# A nanobody against a Salmonella pentapeptide repeat protein

## The starting interface

The starting design is a nanobody set against a helical patch on a pentapeptide repeat-containing protein from Salmonella enterica. Nothing here has been tested at the bench: structures and effects on binding are all model predictions.

Target sequence: MNSADLSKILEEHKVWITSMHESGSRADLCGANLCGANLRGANLRDADLRGANLCGADLCDADLPDLTFVILGEKYFISITNGEYVRAGCQNHTVEEWRKYSKHEIAEMDGRKALKFYPRLLSIIDFYLGAGEWPDWVKNDGEE

Starting nanobody: EVQLVESGGGLVQAGGSLRLSCVASGIIVSDDLMAWYRQPPGNERDWVATIFDDDIDYADSVKGRFTVSRDNAKNTLYLQMNSLEPEDTATYYCWDGDNNIWGQGTLVTVSS

Predicted complex (target, then binder):
Amino acid sequence: MNSADLSKILEEHKVWITSMHESGSRADLCGANLCGANLRGANLRDADLRGANLCGADLCDADLPDLTFVILGEKYFISITNGEYVRAGCQNHTVEEWRKYSKHEIAEMDGRKALKFYPRLLSIIDFYLGAGEWPDWVKNDGEE
Amino acid sequence: EVQLVESGGGLVQAGGSLRLSCVASGIIVSDDLMAWYRQPPGNERDWVATIFDDDIDYADSVKGRFTVSRDNAKNTLYLQMNSLEPEDTATYYCWDGDNNIWGQGTLVTVSS
Repeated sequence: MNSADLSKILEEHKVWITSMHESGSRADLCGANLCGANLRGANLRDADLRGANLCGADLCDADLPDLTFVILGEKYFISITNGEYVRAGCQNHTVEEWRKYSKHEIAEMDGRKALKFYPRLLSIIDFYLGAGEWPDWVKNDGEE
Repeated sequence: EVQLVESGGGLVQAGGSLRLSCVASGIIVSDDLMAWYRQPPGNERDWVATIFDDDIDYADSVKGRFTVSRDNAKNTLYLQMNSLEPEDTATYYCWDGDNNIWGQGTLVTVSS
């Protein structure tokens, strides 16, 4: 997405918020490639960011939709968007999908690194979005 | 450069056995996450088994019939296939998950 298109979307969204939804348009950035985008100071409250790629985006002073988090410093870039999608590195899946993967499916994503990180990813999801199911193989393998 | 070369495929009757070999170069088989996959004719690749550290996991369809092992002196991964069924007919691939490298495959045909 180029910066001119993004600026137009953000301006229409700002009007949508300040007009109490009577004019402008809600930002629809679902699945958008916002990698490296300048979102400094952007008002994205109530925007649809589901599954957007925020890797490398400048979010300084931005207002994000509910249940949207960008987590730096883990082994993978991690984002949670609108409480529905979780991105870890190159993998972008719903919360429901993340909680149901088999061991070999996680291994296919990034080998040993993925297998070792996966319980921590599930813990991160639990922390931000509330406790949910973990695959049985994670509970049986990851302890001892 | 990493290379994986499978061998040991062939034609076998139902109930028979085969041992597949995957000879690796450019990696140490015991250090990496390794797996066996198979691709039945006209279908997508199916996972067969994975070896990671000392843990070995098998697909339900092969559990109890197939065994993965290593020979560190030969840098070789094995798949021992017993009690073969016609549904086991496929091209079998060795995979290095840490480097995302596949072998060329070896064809196994199980006749009824």

Numbering is sequential along each chain, with no antibody scheme applied.

The target's Arg112 meets all three CDRs. It hydrogen-bonds to the backbone of the nanobody's Asp31, forms salt bridges with Asp32 and Asp98, and lies against Phe52. In CDR1, Leu33 rests on the target's Ala107 and Leu115. In CDR2, Asp57 pairs with target Lys103, while Asp55 sits near a like charge, target Asp141. Framework Trp47 covers target His104, and framework Tyr37 joins Trp95 of CDR3 against target Glu108.

## Position 33 and the surrounding loops

Step 1 is Leu33→Met + Thr50→Asp, which is predicted to bind far more weakly than the starting design. The model cannot place the variant reliably, so there are no new contacts to read. Methionine puts a more flexible chain where leucine meets the target's Ala107 and Leu115, and aspartate adds a charge where Thr50 grazes target His104. Either could be responsible.

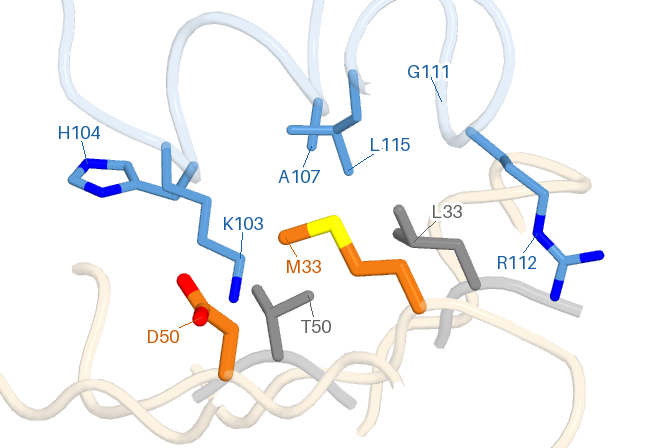
Leu33→Met + Thr50→Asp near target His104, Ala107 and Leu115, with old side chains in gray, new ones in orange and target residues in blue. Each close-up shows one of several predicted models, with close polar atoms joined by dashes; the text counts only contacts that most of the models share.

In step 2, modelling Leu33→Phe + Asp98→Glu suggests much poorer binding, again without a dependable pose. Asp98 both bridges to target Arg112 and hydrogen-bonds to its backbone, a geometry that the longer glutamate may not reproduce. The ring at 33 may also be too bulky.

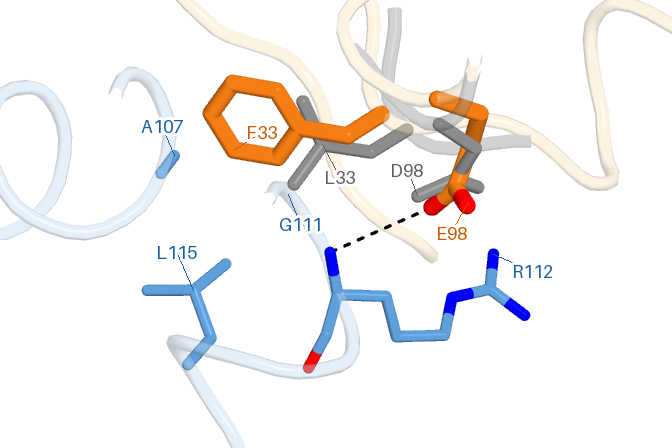
Leu33→Phe + Asp98→Glu beside target Ala107, Arg112 and Leu115.

Step 3, Leu33→Phe + Gly97→Arg, has an estimated affinity far below that of the starting design, and its placement is uncertain. Gly97 just brushes the target's Asp110 and Gly111. An arginine here, besides the ring at 33, would bring bulk and positive charge close to target Arg112.

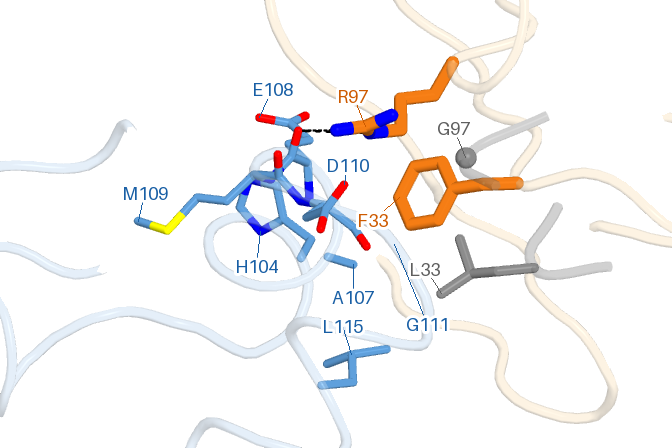
Leu33→Phe + Gly97→Arg with target Ala107, Asp110, Gly111 and Leu115.

Judged against the starting design, step 4's Leu33→Met + Asp55→Leu confers greatly diminished predicted binding. Removing Asp55 should ease repulsion from target Asp141, but with no reliable pose, any such benefit is invisible. The starting design remains the best so far.

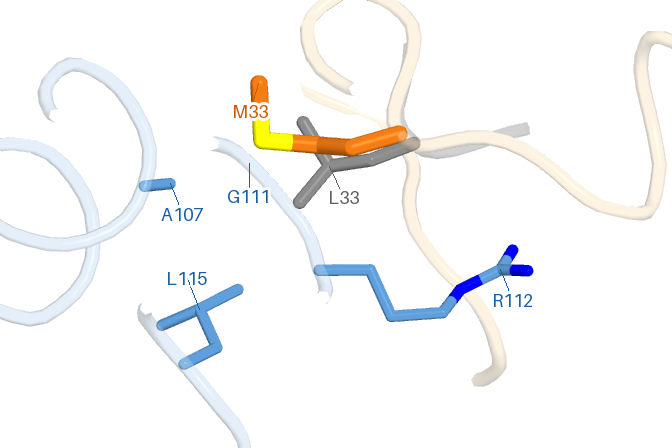
The Leu33→Met edit among target Ala107, Gly111, Arg112 and Leu115.

## CDR1 and CDR2 opposite Lys103 and Arg112

For step 5, Asp32→Glu + Phe52→Asp, the model suggests far better binding. Where Phe52 simply lay against target Arg112, Asp52 forms salt bridges with both Arg112 and Lys103. Glu32 gives up the old salt bridge and only skims Arg112.

The surroundings shift too. The nanobody's Asp55 leaves target Asp141 and pairs with Lys103, Gly97 gains a backbone-to-backbone hydrogen bond with Arg112, and Trp95 meets Gly111. Asp31 loses its hydrogen bond, and Leu33 comes off target Ala107. A carboxylate between two positive side chains is the likeliest source of the gain, though the edits are not tested separately. Both carry forward in the new best design so far.

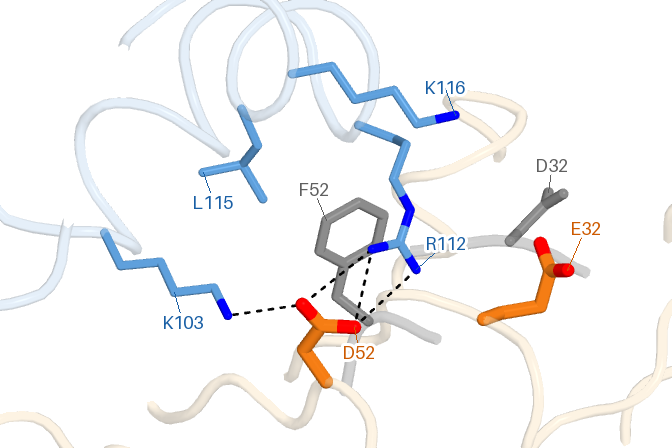
Asp32→Glu + Phe52→Asp with target Lys103, Arg112, Leu115 and Lys116.

The affinity of step 6, Asp52→Glu + Asp57→Thr, is estimated to be lower than that of the best design so far. Glu52 still bridges the target's Lys103 and Arg112, and position 57 now has no lasting contact as either residue. CDR3, however, loses Gly97's hydrogen bond and Asp98's close packing with Arg112, although Asp31 regains its bond. The extra methylene at 52 may preserve the charge pairing while nudging the loops out of position.

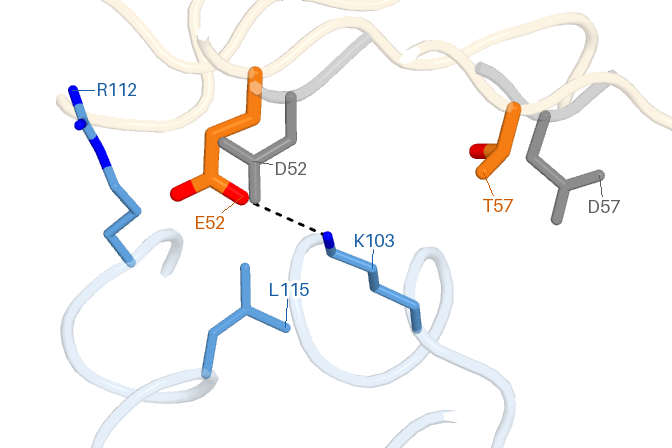
Asp52→Glu + Asp57→Thr near target Lys103, Arg112 and Leu115.

In step 7, Leu33→Phe + Ile56→Pro confers sharply reduced binding in the model. Leucine lay across the target's Gly111, Arg112 and Leu115, whereas phenylalanine keeps Leu115 and otherwise turns to Lys103, His104 and Ala107. Asp55's salt bridge and Gly97's hydrogen bond disappear. The ring may be reseating the nanobody, but Pro56, while making no persistent contact, could also distort CDR2 next to Asp55.

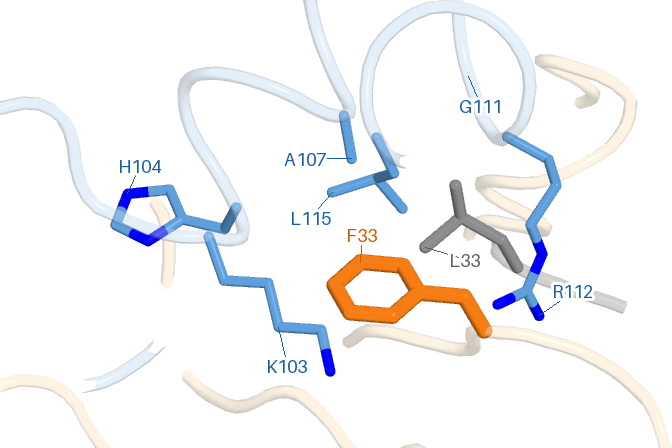
The Leu33→Phe edit with target Lys103, His104, Ala107, Gly111, Arg112 and Leu115.

Modelling step 8, Val29→Ile + Glu32→Asp, suggests better binding. The contacts at the edited positions do not explain it: residue 29 stays clear of the target, and the restored Asp32 only skims Arg112, as the glutamate did. A subtle change in the shape of CDR1 is possible, since Leu33 now reaches target Ala107 again. This becomes the best design so far, carrying Ile29 and Asp52.

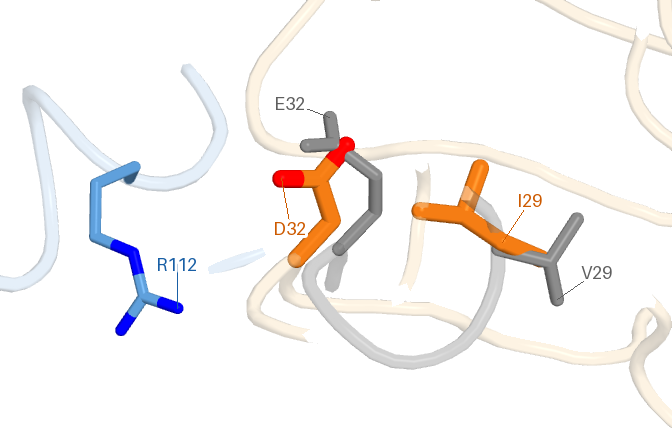
Val29→Ile + Glu32→Asp, shown with target Arg112.

Step 9, Leu33→Phe + Asp52→Asn, has an estimated affinity far below that of the best design so far, and the model finds no convincing pose. Asparagine has roughly aspartate's shape but no charge to offer the target's Lys103 and Arg112. Because Phe33 comes with it, this is not a clean test of that charge.

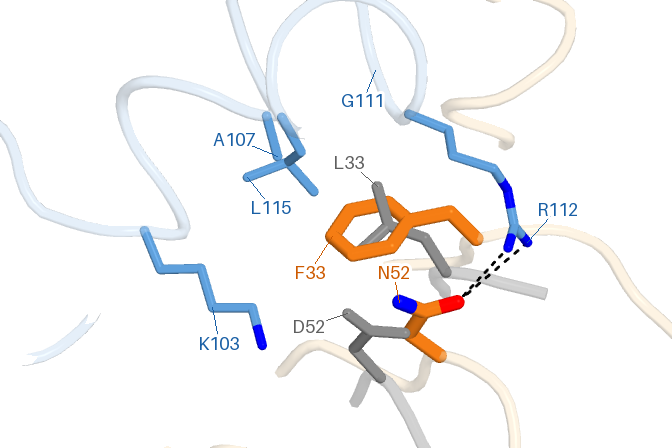
Leu33→Phe + Asp52→Asn among target Lys103, Ala107, Arg112 and Leu115.

## CDR2, CDR3 and the stretch from Ala107 to Leu115

Step 10's Asp52→Lys + Asp98→Tyr confers greatly diminished predicted binding, with no trustworthy placement. Both acids that paired with target Arg112 are gone, and the lysine would probably be repelled by that residue and by Lys103.

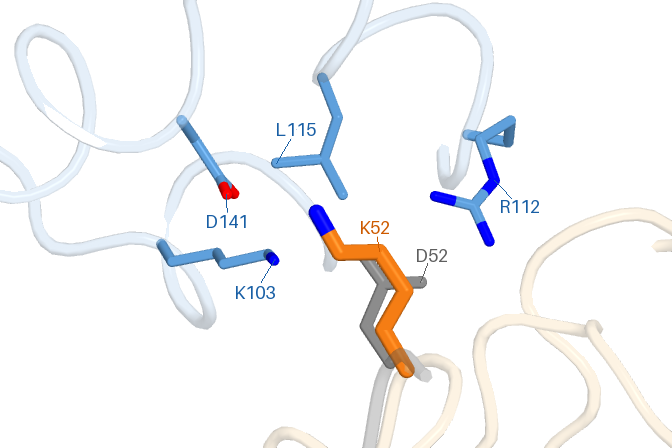
The Asp52→Lys edit, with the variant laid onto the earlier design's pose, near target Lys103, Arg112, Leu115 and Asp141.

For step 11, Asp52→Glu + Asp98→Gly, the calculation points to much poorer binding. Glu52 holds target Lys103 but no longer bridges to Arg112, and Gly98 has no side chain to replace the lost salt bridge and packing. Asp32 picks up a bridge to Arg112, apparently too little to compensate. The drop is larger than with Glu52 in step 6, which suggests that Asp98 matters, although the backgrounds differ.

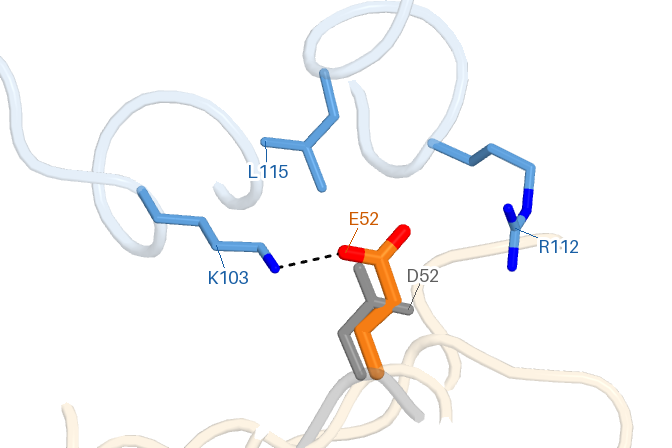
The Asp52→Glu edit beside target Lys103, Arg112 and Leu115.

The estimated affinity of step 12, Leu33→His + Asp55→Gly, is far lower than that of the best design so far. The nanobody adopts a different pose. His33 leaves leucine's patch to lie against the target's Tyr76 and Lys113 and hydrogen-bond to Asp110. Gly55 cannot pair with target Lys103 and only grazes Arg112. Losing a nonpolar contact and a salt bridge together may leave too little to hold the original orientation.

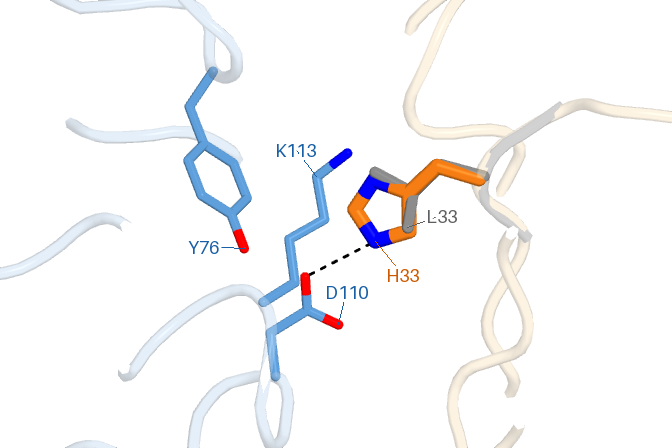
The Leu33→His edit, with the old binder laid onto the new pose, near target Tyr76, Asp110 and Lys113.

In step 13, Thr50→Asp + Asp52→Thr confers much weaker modelled binding and leaves the pose unresolved. CDR2 keeps its net charge, but the acid moves from between the target's Lys103 and Arg112 to a position that only brushed His104. Where the charge sits seems to matter more than the total.

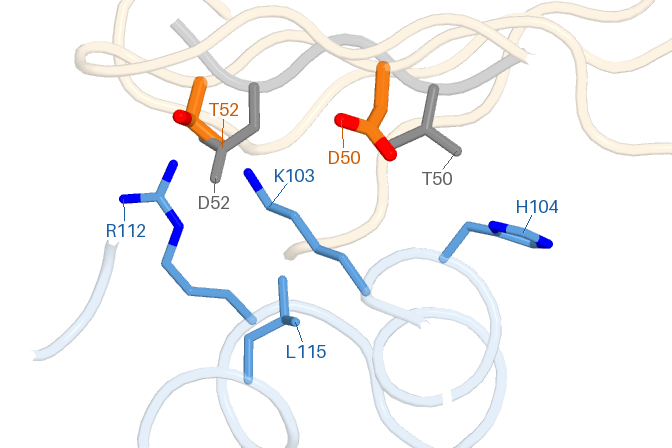
Thr50→Asp + Asp52→Thr with target Lys103, His104, Arg112 and Leu115.

Modelling step 14, Leu33→Ile + Gly97→Ile, suggests far poorer binding. Of leucine's target partners, Ala107, Gly111, Arg112 and Leu115, Ile33 keeps only Arg112, perhaps because it branches closer to the backbone. Ile97 meets target Ala107 but loses the backbone hydrogen bond to Arg112, which may depend on glycine's small size. Tyr37 and Trp95 gain contacts with target Glu108 without making up the difference.

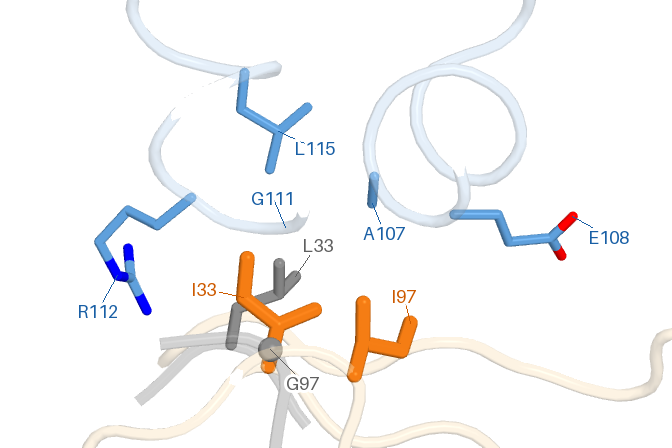
Leu33→Ile + Gly97→Ile among target Ala107, Glu108, Gly111, Arg112 and Leu115.

Step 15, Asp52→Gly + Asp55→Ser, is estimated to have much lower affinity than the best design so far. Gly52 drops out of the interface, and Ser55 offers target Lys103 a hydrogen bond in place of a salt bridge. The nanobody's Asp53 steps in to pair with Arg112, but Leu33's contact and Gly97's hydrogen bond with that residue are lost. The original acids may therefore help position the other loops.

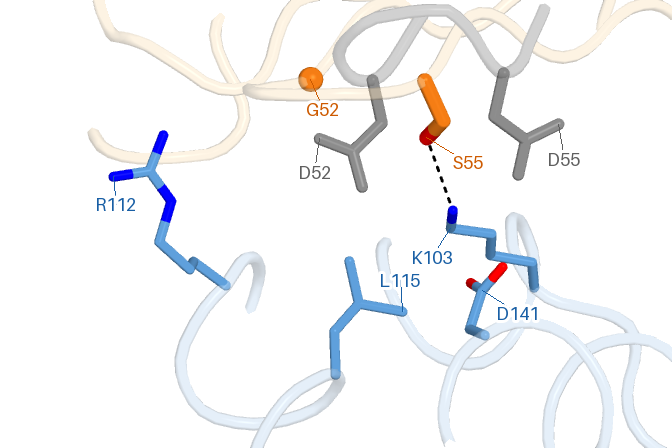
Asp52→Gly + Asp55→Ser near target Lys103, Arg112, Leu115 and Asp141.

Judged against the best design so far, step 16's Thr50→Ser + Asp98→Tyr confers greatly diminished predicted binding. Ser50 brushes target His104 much as threonine did. Tyr98 lies against the target's Arg112 and Leu115 and makes a backbone hydrogen bond with Arg112, but the salt bridge is gone. Leu33 shifts off Gly111, Arg112 and Leu115 toward Lys103. The ring seems to take over leucine's space while giving up a charge pair.

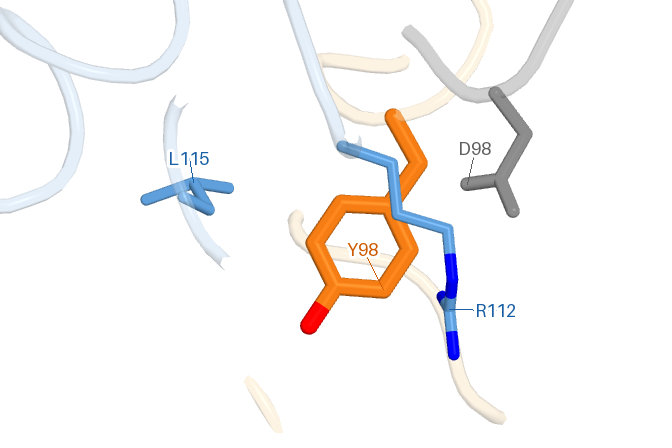
The Asp98→Tyr edit beside target Arg112 and Leu115.

## The whole interface

The best design overall comes from step 8 and differs from the start by Val29→Ile + Phe52→Asp. It is predicted to bind far better than the starting design, with moderate confidence in the modelled interface.

Final nanobody: EVQLVESGGGLVQAGGSLRLSCVASGIIISDDLMAWYRQPPGNERDWVATIDDDDIDYADSVKGRFTVSRDNAKNTLYLQMNSLEPEDTATYYCWDGDNNIWGQGTLVTVSS

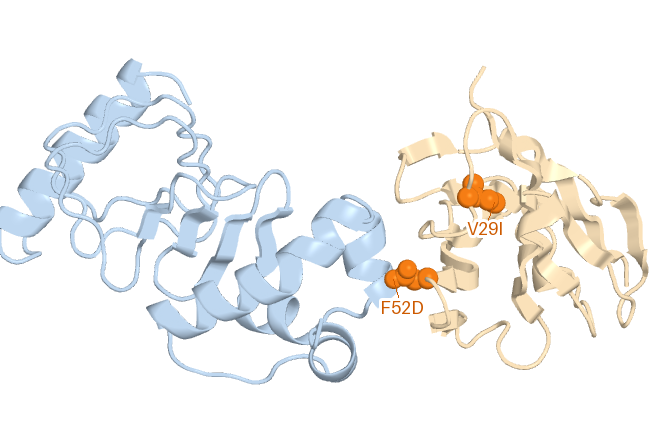
The whole final complex, with the target in pale blue, the binder in pale orange and the side chains that differ from the start as orange spheres.

## What this target wants

The predictions favor short acidic side chains placed around the target's Lys103 and Arg112. The nanobody's Asp52 bridges both, Asp55 pairs with Lys103, and Asp98 pairs with Arg112. Beside these, they favor leucine at 33, covering the target's Ala107, Gly111, Arg112 and Leu115, and glycine at 97, whose backbone bonds to that of Arg112. The nanobody's aromatic Tyr37, Trp47 and Trp95 complete the interface against target Glu108, His104 and Ala107 with Gly111, respectively, but were never varied. Ile29 with Asp32 is favored for reasons the contacts leave open.

Since every step pairs two edits, the cautions about individual positions are inferences. The predictions argue against neutralizing the acids at 52, 55 and 98, lengthening those at 52 and 98, or putting a positive charge at 52. They also disfavor a large side chain at 97 and replacing Leu33, even with another hydrophobic residue.